The target is a TIGR03086 family protein from Microlunatus.

Target sequence (residues cited without a prefix): MSSSHPDAVGGVCDAVAAVLLDPPPQALDSPTPCSGFDLRALVEHFVGTSGALARLGLDRPLDPDDPWGGGAGSAEGDWAALLRGNLADLARGWGRPEAWSGEAQVGGSRLPRAMLGEMALVEVAAHGWDVARALGRTLELPPPAAERVEQAVAATAVLGRQMGAYGPEMEVPADAPALDRALAQAGRDPRWSPAG

Starting antibody Fv (heavy chain H: and light chain L:, each numbered sequentially): VH: EVQLVESGGGLVQPGGSLRLSCAASGFLLLFSIIHWVRQSPGKGLEWVARINALMGAMRYADSVKGRFTISADTSKNTAYLQMNSLRAEDTAIYYCSREAEILGQYEDYWGQGTLVTVSS VL: DIQMTQSPILLSASVGDRVTITCRASQDVLYGLAWYQQRTNGSPRLLIYSAKLRASGVPSRFSGSRSGTDFTLTISSLQPEDIADYYCQQEYTPPYTFGAGTKVEIK

Structure prediction before any mutation:
Amino acid sequence: MSSSHPDAVGGVCDAVAAVLLDPPPQALDSPTPCSGFDLRALVEHFVGTSGALARLGLDRPLDPDDPWGGGAGSAEGDWAALLRGNLADLARGWGRPEAWSGEAQVGGSRLPRAMLGEMALVEVAAHGWDVARALGRTLELPPPAAERVEQAVAATAVLGRQMGAYGPEMEVPADAPALDRALAQAGRDPRWSPAG
Amino acid sequence: EVQLVESGGGLVQPGGSLRLSCAASGFLLLFSIIHWVRQSPGKGLEWVARINALMGAMRYADSVKGRFTISADTSKNTAYLQMNSLRAEDTAIYYCSREAEILGQYEDYWGQGTLVTVSS
Amino acid sequence: DIQMTQSPILLSASVGDRVTITCRASQDVLYGLAWYQQRTNGSPRLLIYSAKLRASGVPSRFSGSRSGTDFTLTISSLQPEDIADYYCQQEYTPPYTFGAGTKVEIK
């Protein structure tokens, strides 16, 4: 297999950026597939985490006092443009093979960059899908990117549940598409819709 | 089953010190935010301190800043509140609580509390 | 510090009644407002976070709302197990101050 982390990151980021075009202004109170987030809360979380993961991919320092907190209040502005900018930076940073080696400082901890890259793939794909569904849209990933996301979810499943990023695994048909399998393993219902 | 068990409370003279422990089970402290909250009969609930163990970030109420220190030992899955220069107004039941979320859904867990009495 | 003014201090109601408790922040806290329940001899329990979102396992009769710096906890149909003290807390900026509490009892 010749698939690589850098190729998949770009594909996922491009697909999610496409979902974010022209969001309705009233959407922020909509429910999302994450039961604890309405779209406002999800957007502020995702702006913060995508920004932090983009900086890590570019080997730039994080705020030592609040590494993930750059999203607070972001829903009050052009949050879609902020997310698209973060996704472009994330794709550029994690598109570099050297971004995946060694460790990075995150707050008071040093964490493996390979793990942070896996988290970046899942964060973009899962929250990109969460936003798409909240807007009544469809996230479509290229098949190699969807398979890579599934691998990233599997590689991070124990950690993701411990951190609260993943819910309990959901059941899907054995022949479900790779993205649906990845979402189910990350605790999302791939059939979720705003209407229930 | 998530549990938090406080210990280390007791009777102490003004100016004295105590260290409270918050032993956690059923989850990893490293990925949690732990609060200390105290409650006295006349004052209700008062937030005291917060630690994000992964980030090493600590915050304190003004009334305890400089006297109390929150910390975590992730190898023992235990958080601590070191209380120095104790005053009569620090008399309270001290709770530790865990702030947790799964897909943004918040859950909280609280211990049973430990009584600290500072006799003047 | 942000002061949280909670009212009423004491609320007596009958089973089945709609109960409303209010909390006013001295300055803007956006949606950073939580509601807690504490039964006699019990530890506090989170009911509502982010002003309007129910914590895991909280019955649907509990709801929260925001109008500017005014926040409301509503129990749509009071049950006997809802006899407790209720506290608001702002979680927007440290120190994370609590309201003084509301005691809810059955007539």

All structures and outcomes here are computed predictions, untested by experiment.

## Variant 1

Provided H:Leu54→Thr and H:Leu103→Val are present, the binder's predicted hold on the target loosens greatly. In the starting design, H:Leu54 hydrogen-bonds through its backbone to Ser109, while H:Leu103 in CDR-H3 rests against Cys34, Tyr166 and Gly167. The variant cannot be placed reliably, so contacts do not explain the loss. The starting design remains the running best.

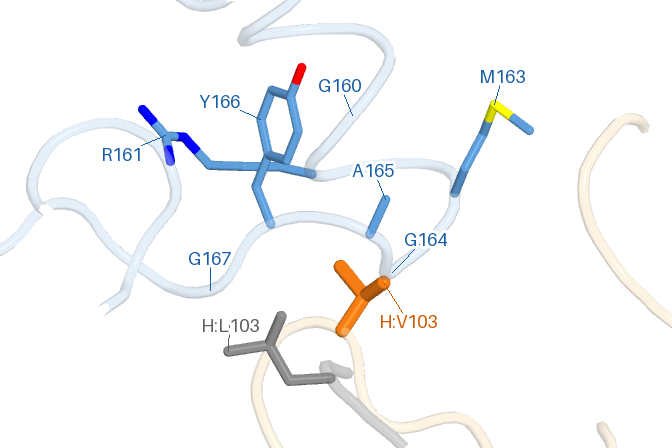
H:Leu103→Val is overlaid on the earlier pose near Gly164, Tyr166 and Gly167, with the old side chain gray, the new one orange and target residues blue. These views use one predicted model apiece and draw its polar contacts as dashes; the description keeps to bonds found in a majority of the models.

## Variant 2

If H:Leu54→Ile, H:Glu101→Gln and H:Leu103→His are made, the binder is expected to bind about equally well. H:Ile54 keeps the Ser109 bond and reaches Leu111, and H:Gln101 meets Phe37. H:His103 gives up Cys34 and Tyr166, and a backbone bond to Gly36 passes from this position to H:Gly104. Gains and losses may cancel, and the replacements are not kept.

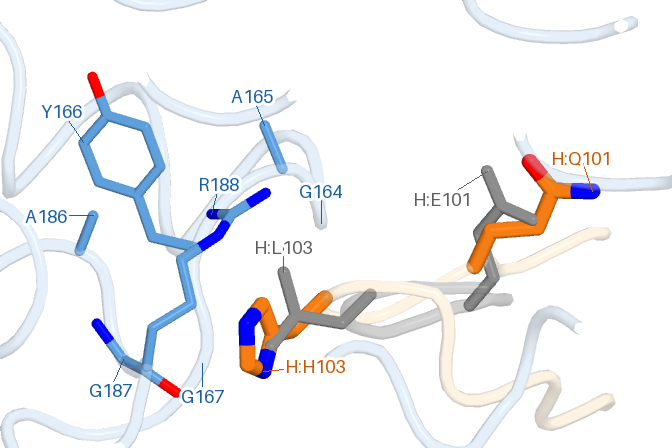
H:Leu103→His and H:Glu101→Gln are shown with Gly164, Tyr166 and Gly167.

## Variant 3

According to the prediction, H:Ile33→Tyr and H:Leu103→Phe make the binder better at holding the target. In CDR-H1, H:Ile33 has no stable contact, whereas the longer, polar H:Tyr33 hydrogen-bonds to Asp66. H:Phe103 trades the leucine's partners for Met119, Glu123 and Met163, where the flexible methionines plausibly suit an aromatic ring. H:Asn52 gains Pro67, although H:Met55 loses its backbone bond to Gly108. Both replacements enter the running best, their contributions unresolved.

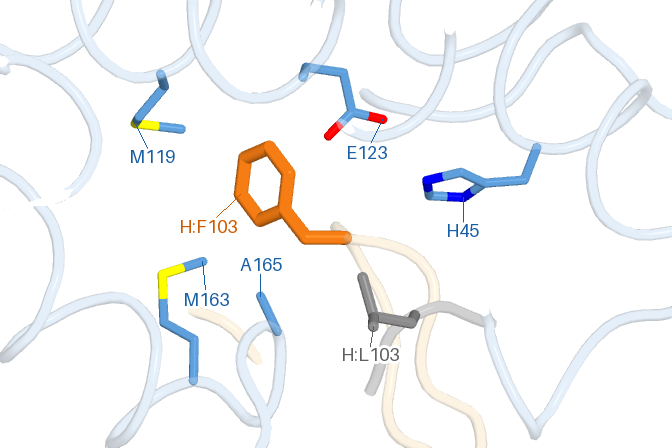
H:Leu103→Phe is shown near Met119, Glu123 and Met163, with the old binder overlaid on the new pose.

## Variant 4

With H:Tyr33→Lys and H:Arg59→Ser present, the modelled hold loosens. The hydrogen bond from H:Tyr33 to Asp66 and the salt bridge from H:Arg59 to Asp65 disappear, and neither new residue finds a lasting partner. A positive charge near these aspartates is apparently not enough by itself. The running best stands.

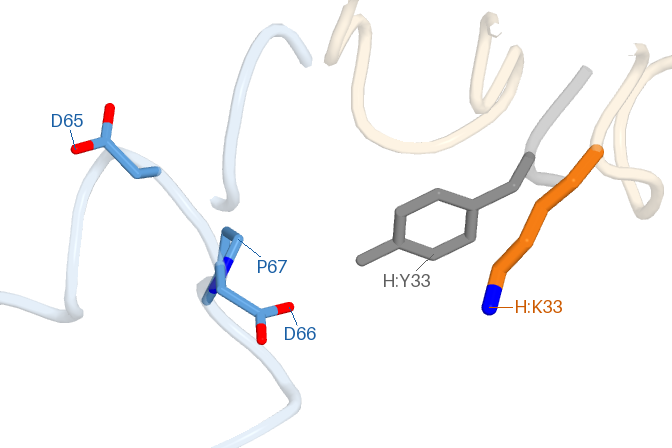
H:Tyr33→Lys is shown with Asp65, Asp66 and Pro67.

## Variant 5

If H:Gly104→Thr, L:Tyr31→Trp and L:Leu53→Ser are made, predicted binding is worse. H:Thr104 settles against Phe37, which the glycine only grazes. L:Trp31 retains Arg40 and adds a hydrogen bond to Glu76, while L:Ser53 replaces packing against Asp38 with a hydrogen bond. These apparent gains do not explain the decline, and the variant is dropped.

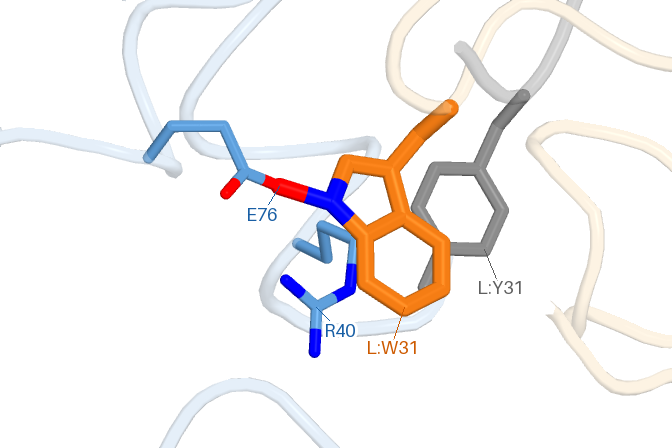
L:Tyr31→Trp is shown with Arg40 and Glu76.

## Variant 6

The prediction is that H:Phe31→Tyr and H:Arg50→Tyr make the binder far worse at holding the target. In the running best, H:Phe31 lies against Met163 and H:Arg50 just reaches Asp65. A hydroxyl in nonpolar surroundings or a lost charge near the aspartate could be costly, but no dependable bound structure emerges to support either idea. Neither replacement is kept.

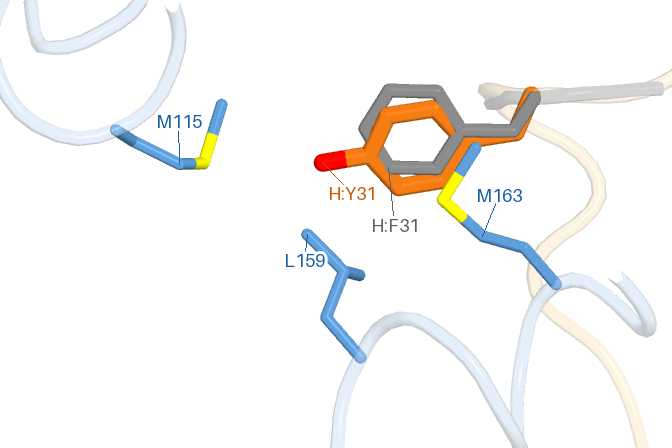
H:Phe31→Tyr is overlaid on the earlier pose beside Met115, Leu159 and Met163.

## Variant 7

Provided H:Glu101→Lys and H:Gln105→Pro are present, the computed hold tightens. Both old CDR-H3 residues make only marginal contact. H:Lys101 now lies along Trp68, and the compact H:Pro105 ring fits against Cys34, Gly36 and Phe37. Elsewhere, H:Phe31 gains Trp68, H:Tyr33 gains Pro67, and H:Arg50 forms a salt bridge with Asp65. The pair seems to seat the heavy chain more closely and joins the running best.

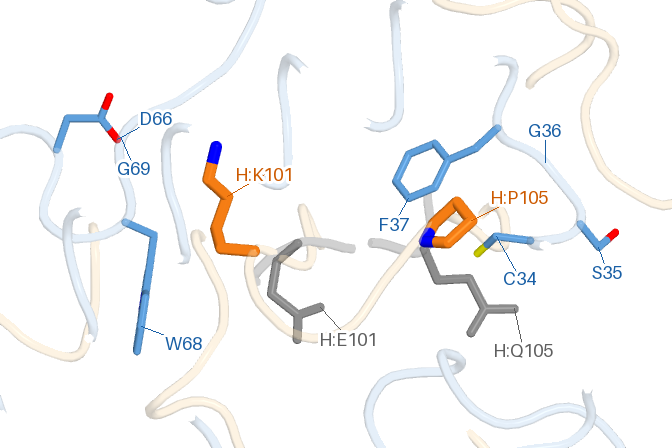
H:Gln105→Pro and H:Glu101→Lys are shown with Cys34, Gly36, Phe37, Asp66 and Trp68.

## Variant 8

If H:Leu28→Thr and L:Glu91→Asp are made, the binder is predicted to bind about as well as before. The smaller H:Thr28 only brushes Leu159, where the leucine makes firm contact, and neither L:Glu91 nor L:Asp91 engages the target steadily. The H:Phe31 contact with Met163 and the H:Arg50 salt bridge lapse at little apparent cost. The running best is unchanged.

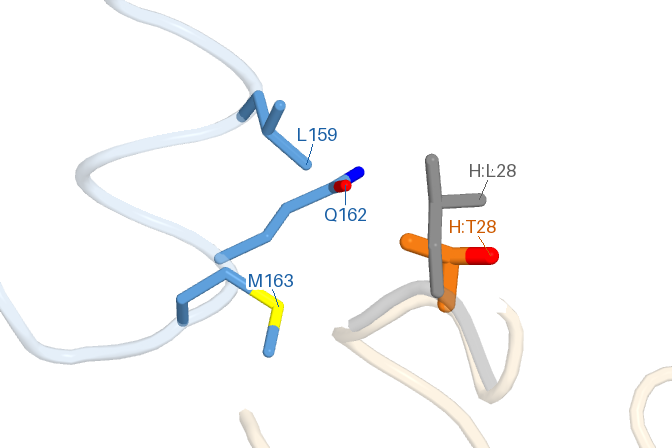
H:Leu28→Thr is shown with Leu159, Gln162 and Met163.

## Variant 9

According to the prediction, H:Asn52→Leu and H:Leu54→Trp leave the binder much worse at holding the target. In CDR-H2, H:Leu52 touches Pro67 and Trp68 but cannot reproduce the asparagine's hydrogen bonds to the backbone of Pro64 and Asp65. H:Trp54 extends to Leu56, Leu111 and Leu116, while H:Phe31 loses Trp68 and H:Tyr33 loses Pro67. The added hydrophobic bulk appears not to repay these losses, and the variant is dropped.

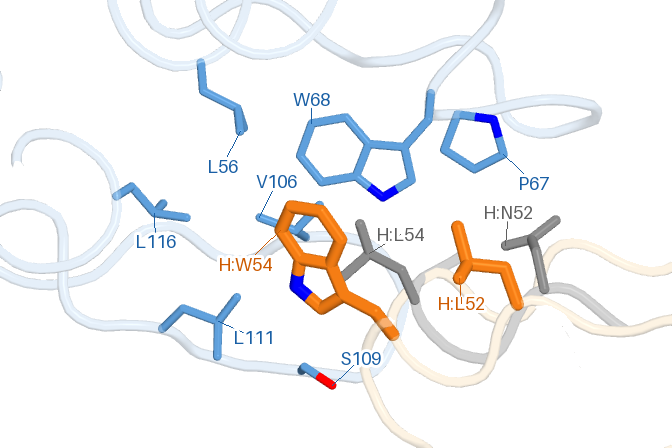
H:Leu54→Trp and H:Asn52→Leu are shown with Pro67, Trp68, Val106 and Leu111.

## Variant 10

With H:Arg50→Gln and H:Arg59→Ser present, the hold is expected to loosen. Both CDR-H2 arginines form salt bridges with Asp65, and their shorter, neutral successors make no sustained contact. H:Asn52 also loses its bond to the Asp65 backbone. As in variant 4, pairing with this aspartate seems to matter, although neither arginine is replaced alone. The running best retains both.

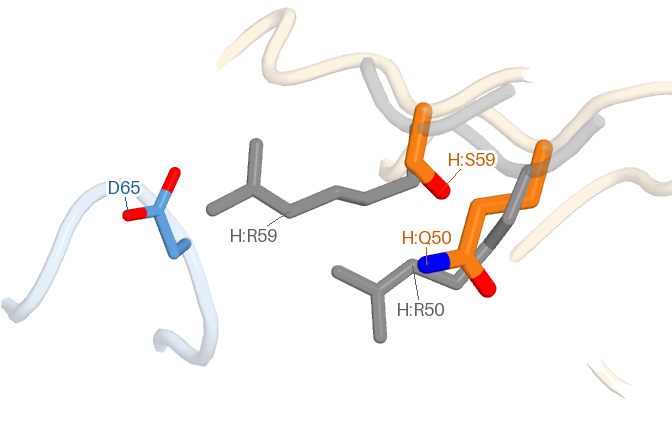
H:Arg50→Gln and H:Arg59→Ser are shown with Asp65.

## Variant 11

If H:Tyr33→Pro and H:Asn52→Phe are made, modelled binding is far worse. H:Pro33 loses the tyrosine's hydrogen bonds to Asp66 and the Trp68 backbone. H:Phe52 loses the asparagine's bonds to Pro64 and Asp65 and merely skims Trp68. The binder shifts on the target, suggesting that these polar contacts help fix its position. Neither replacement is carried forward.

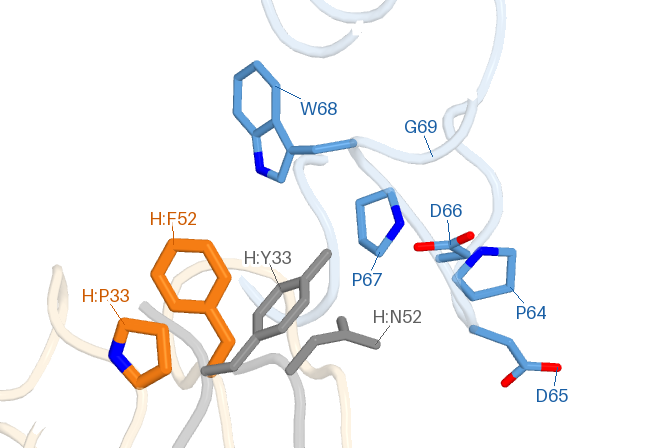
H:Asn52→Phe and H:Tyr33→Pro are shown with the target segment from Pro64 to Gly69.

## Variant 12

As predicted structures are compared, H:Phe27→Leu and L:Tyr31→Lys make the binder worse at holding the target. H:Leu27 keeps little of the phenylalanine's contact with Gln162, although H:Leu28 moves in there. L:Lys31 still touches Arg40 but puts a positive charge in place of an aromatic ring, probably causing repulsion. H:Arg50 also loses its bonds to Asp65. The running best stands.

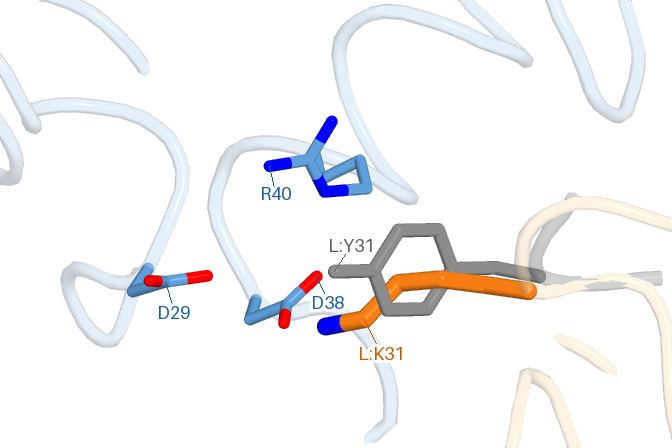
L:Tyr31→Lys is shown with Asp29, Asp38 and Arg40.

## Variant 13

Provided H:Leu28→Thr, L:Gly32→Ser and L:Thr93→Arg are present, the predicted hold tightens. H:Thr28 again eases off Leu159, L:Ser32 loses the glycine's faint contact with Ala72, and L:Arg93, like the threonine, has no stable partner. The benefit may be indirect: H:Lys101 gains a salt bridge with Asp66 and L:Tyr31 a hydrogen bond to Arg40, though some packing is lost, including that of H:Ile102 against Met119. All three replacements enter the running best.

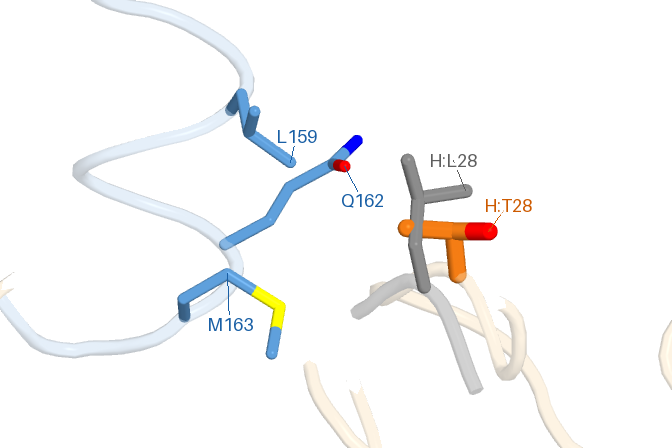
H:Leu28→Thr is shown beside Leu159, Gln162 and Met163.

## Variant 14

If H:Asn52→Ala and H:Phe103→Trp are made, the binder is expected to bind worse. H:Ala52 keeps Pro67 but loses the hydrogen bond to Pro64. H:Trp103 covers more surface, including Glu123, Thr156 and Met163, yet lacks the bond from the H:Phe103 backbone to His127. The H:Lys101 salt bridge also disappears. As in variant 9, broader packing seems not to offset lost polar contacts, and the variant is dropped.

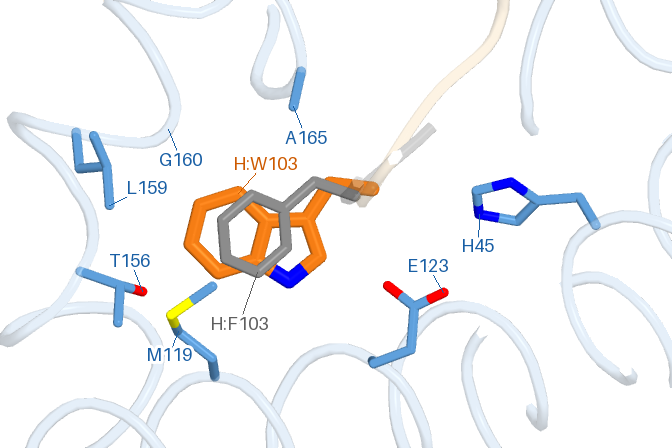
H:Phe103→Trp is shown with Met119, Glu123, Thr156 and Leu159.

## Overall result

Variant 13 is the best design, with predicted binding far better than that of the starting design. It combines the replacements of variants 3, 7 and 13.

Final sequence: VH: EVQLVESGGGLVQPGGSLRLSCAASGFTLLFSYIHWVRQSPGKGLEWVARINALMGAMRYADSVKGRFTISADTSKNTAYLQMNSLRAEDTAIYYCSREAKIFGPYEDYWGQGTLVTVSS VL: DIQMTQSPILLSASVGDRVTITCRASQDVLYSLAWYQQRTNGSPRLLIYSAKLRASGVPSRFSGSRSGTDFTLTISSLQPEDIADYYCQQEYRPPYTFGAGTKVEIK

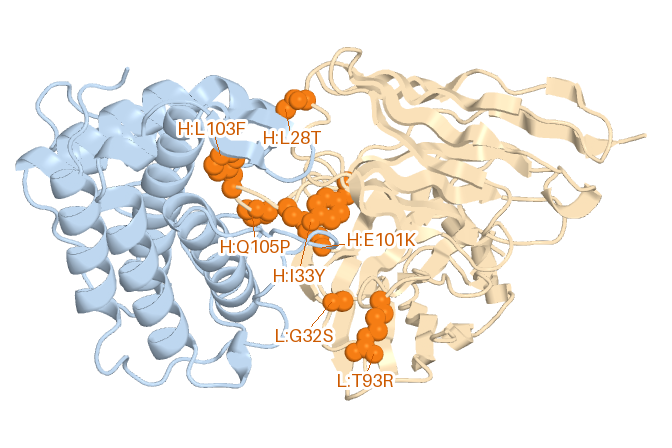
The final complex is shown with the target pale blue, the binder pale orange and side chains that differ from the start as orange spheres.

The predictions favor a binder that grips the target's Pro64–Trp68 loop with polar side chains: H:Tyr33 and H:Lys101 at Asp66, H:Arg50 and H:Arg59 at Asp65, and H:Asn52 at the Pro64 backbone. Around these, they favor aromatic H:Phe31 and H:Phe103 against Met119 and Leu159, medium-sized nonpolar H:Leu54 and H:Met55 against Val106, compact H:Pro105 at Phe37, and neutral L:Tyr31 beside Arg40.

Because every variant combines replacements, preferences at single positions remain inferences. The predictions argue against removing the hydrogen-bonding side chains of H:Tyr33 and H:Asn52, neutralizing the arginines at Asp65, placing a positive charge next to Arg40, or trading polar contacts for hydrophobic bulk.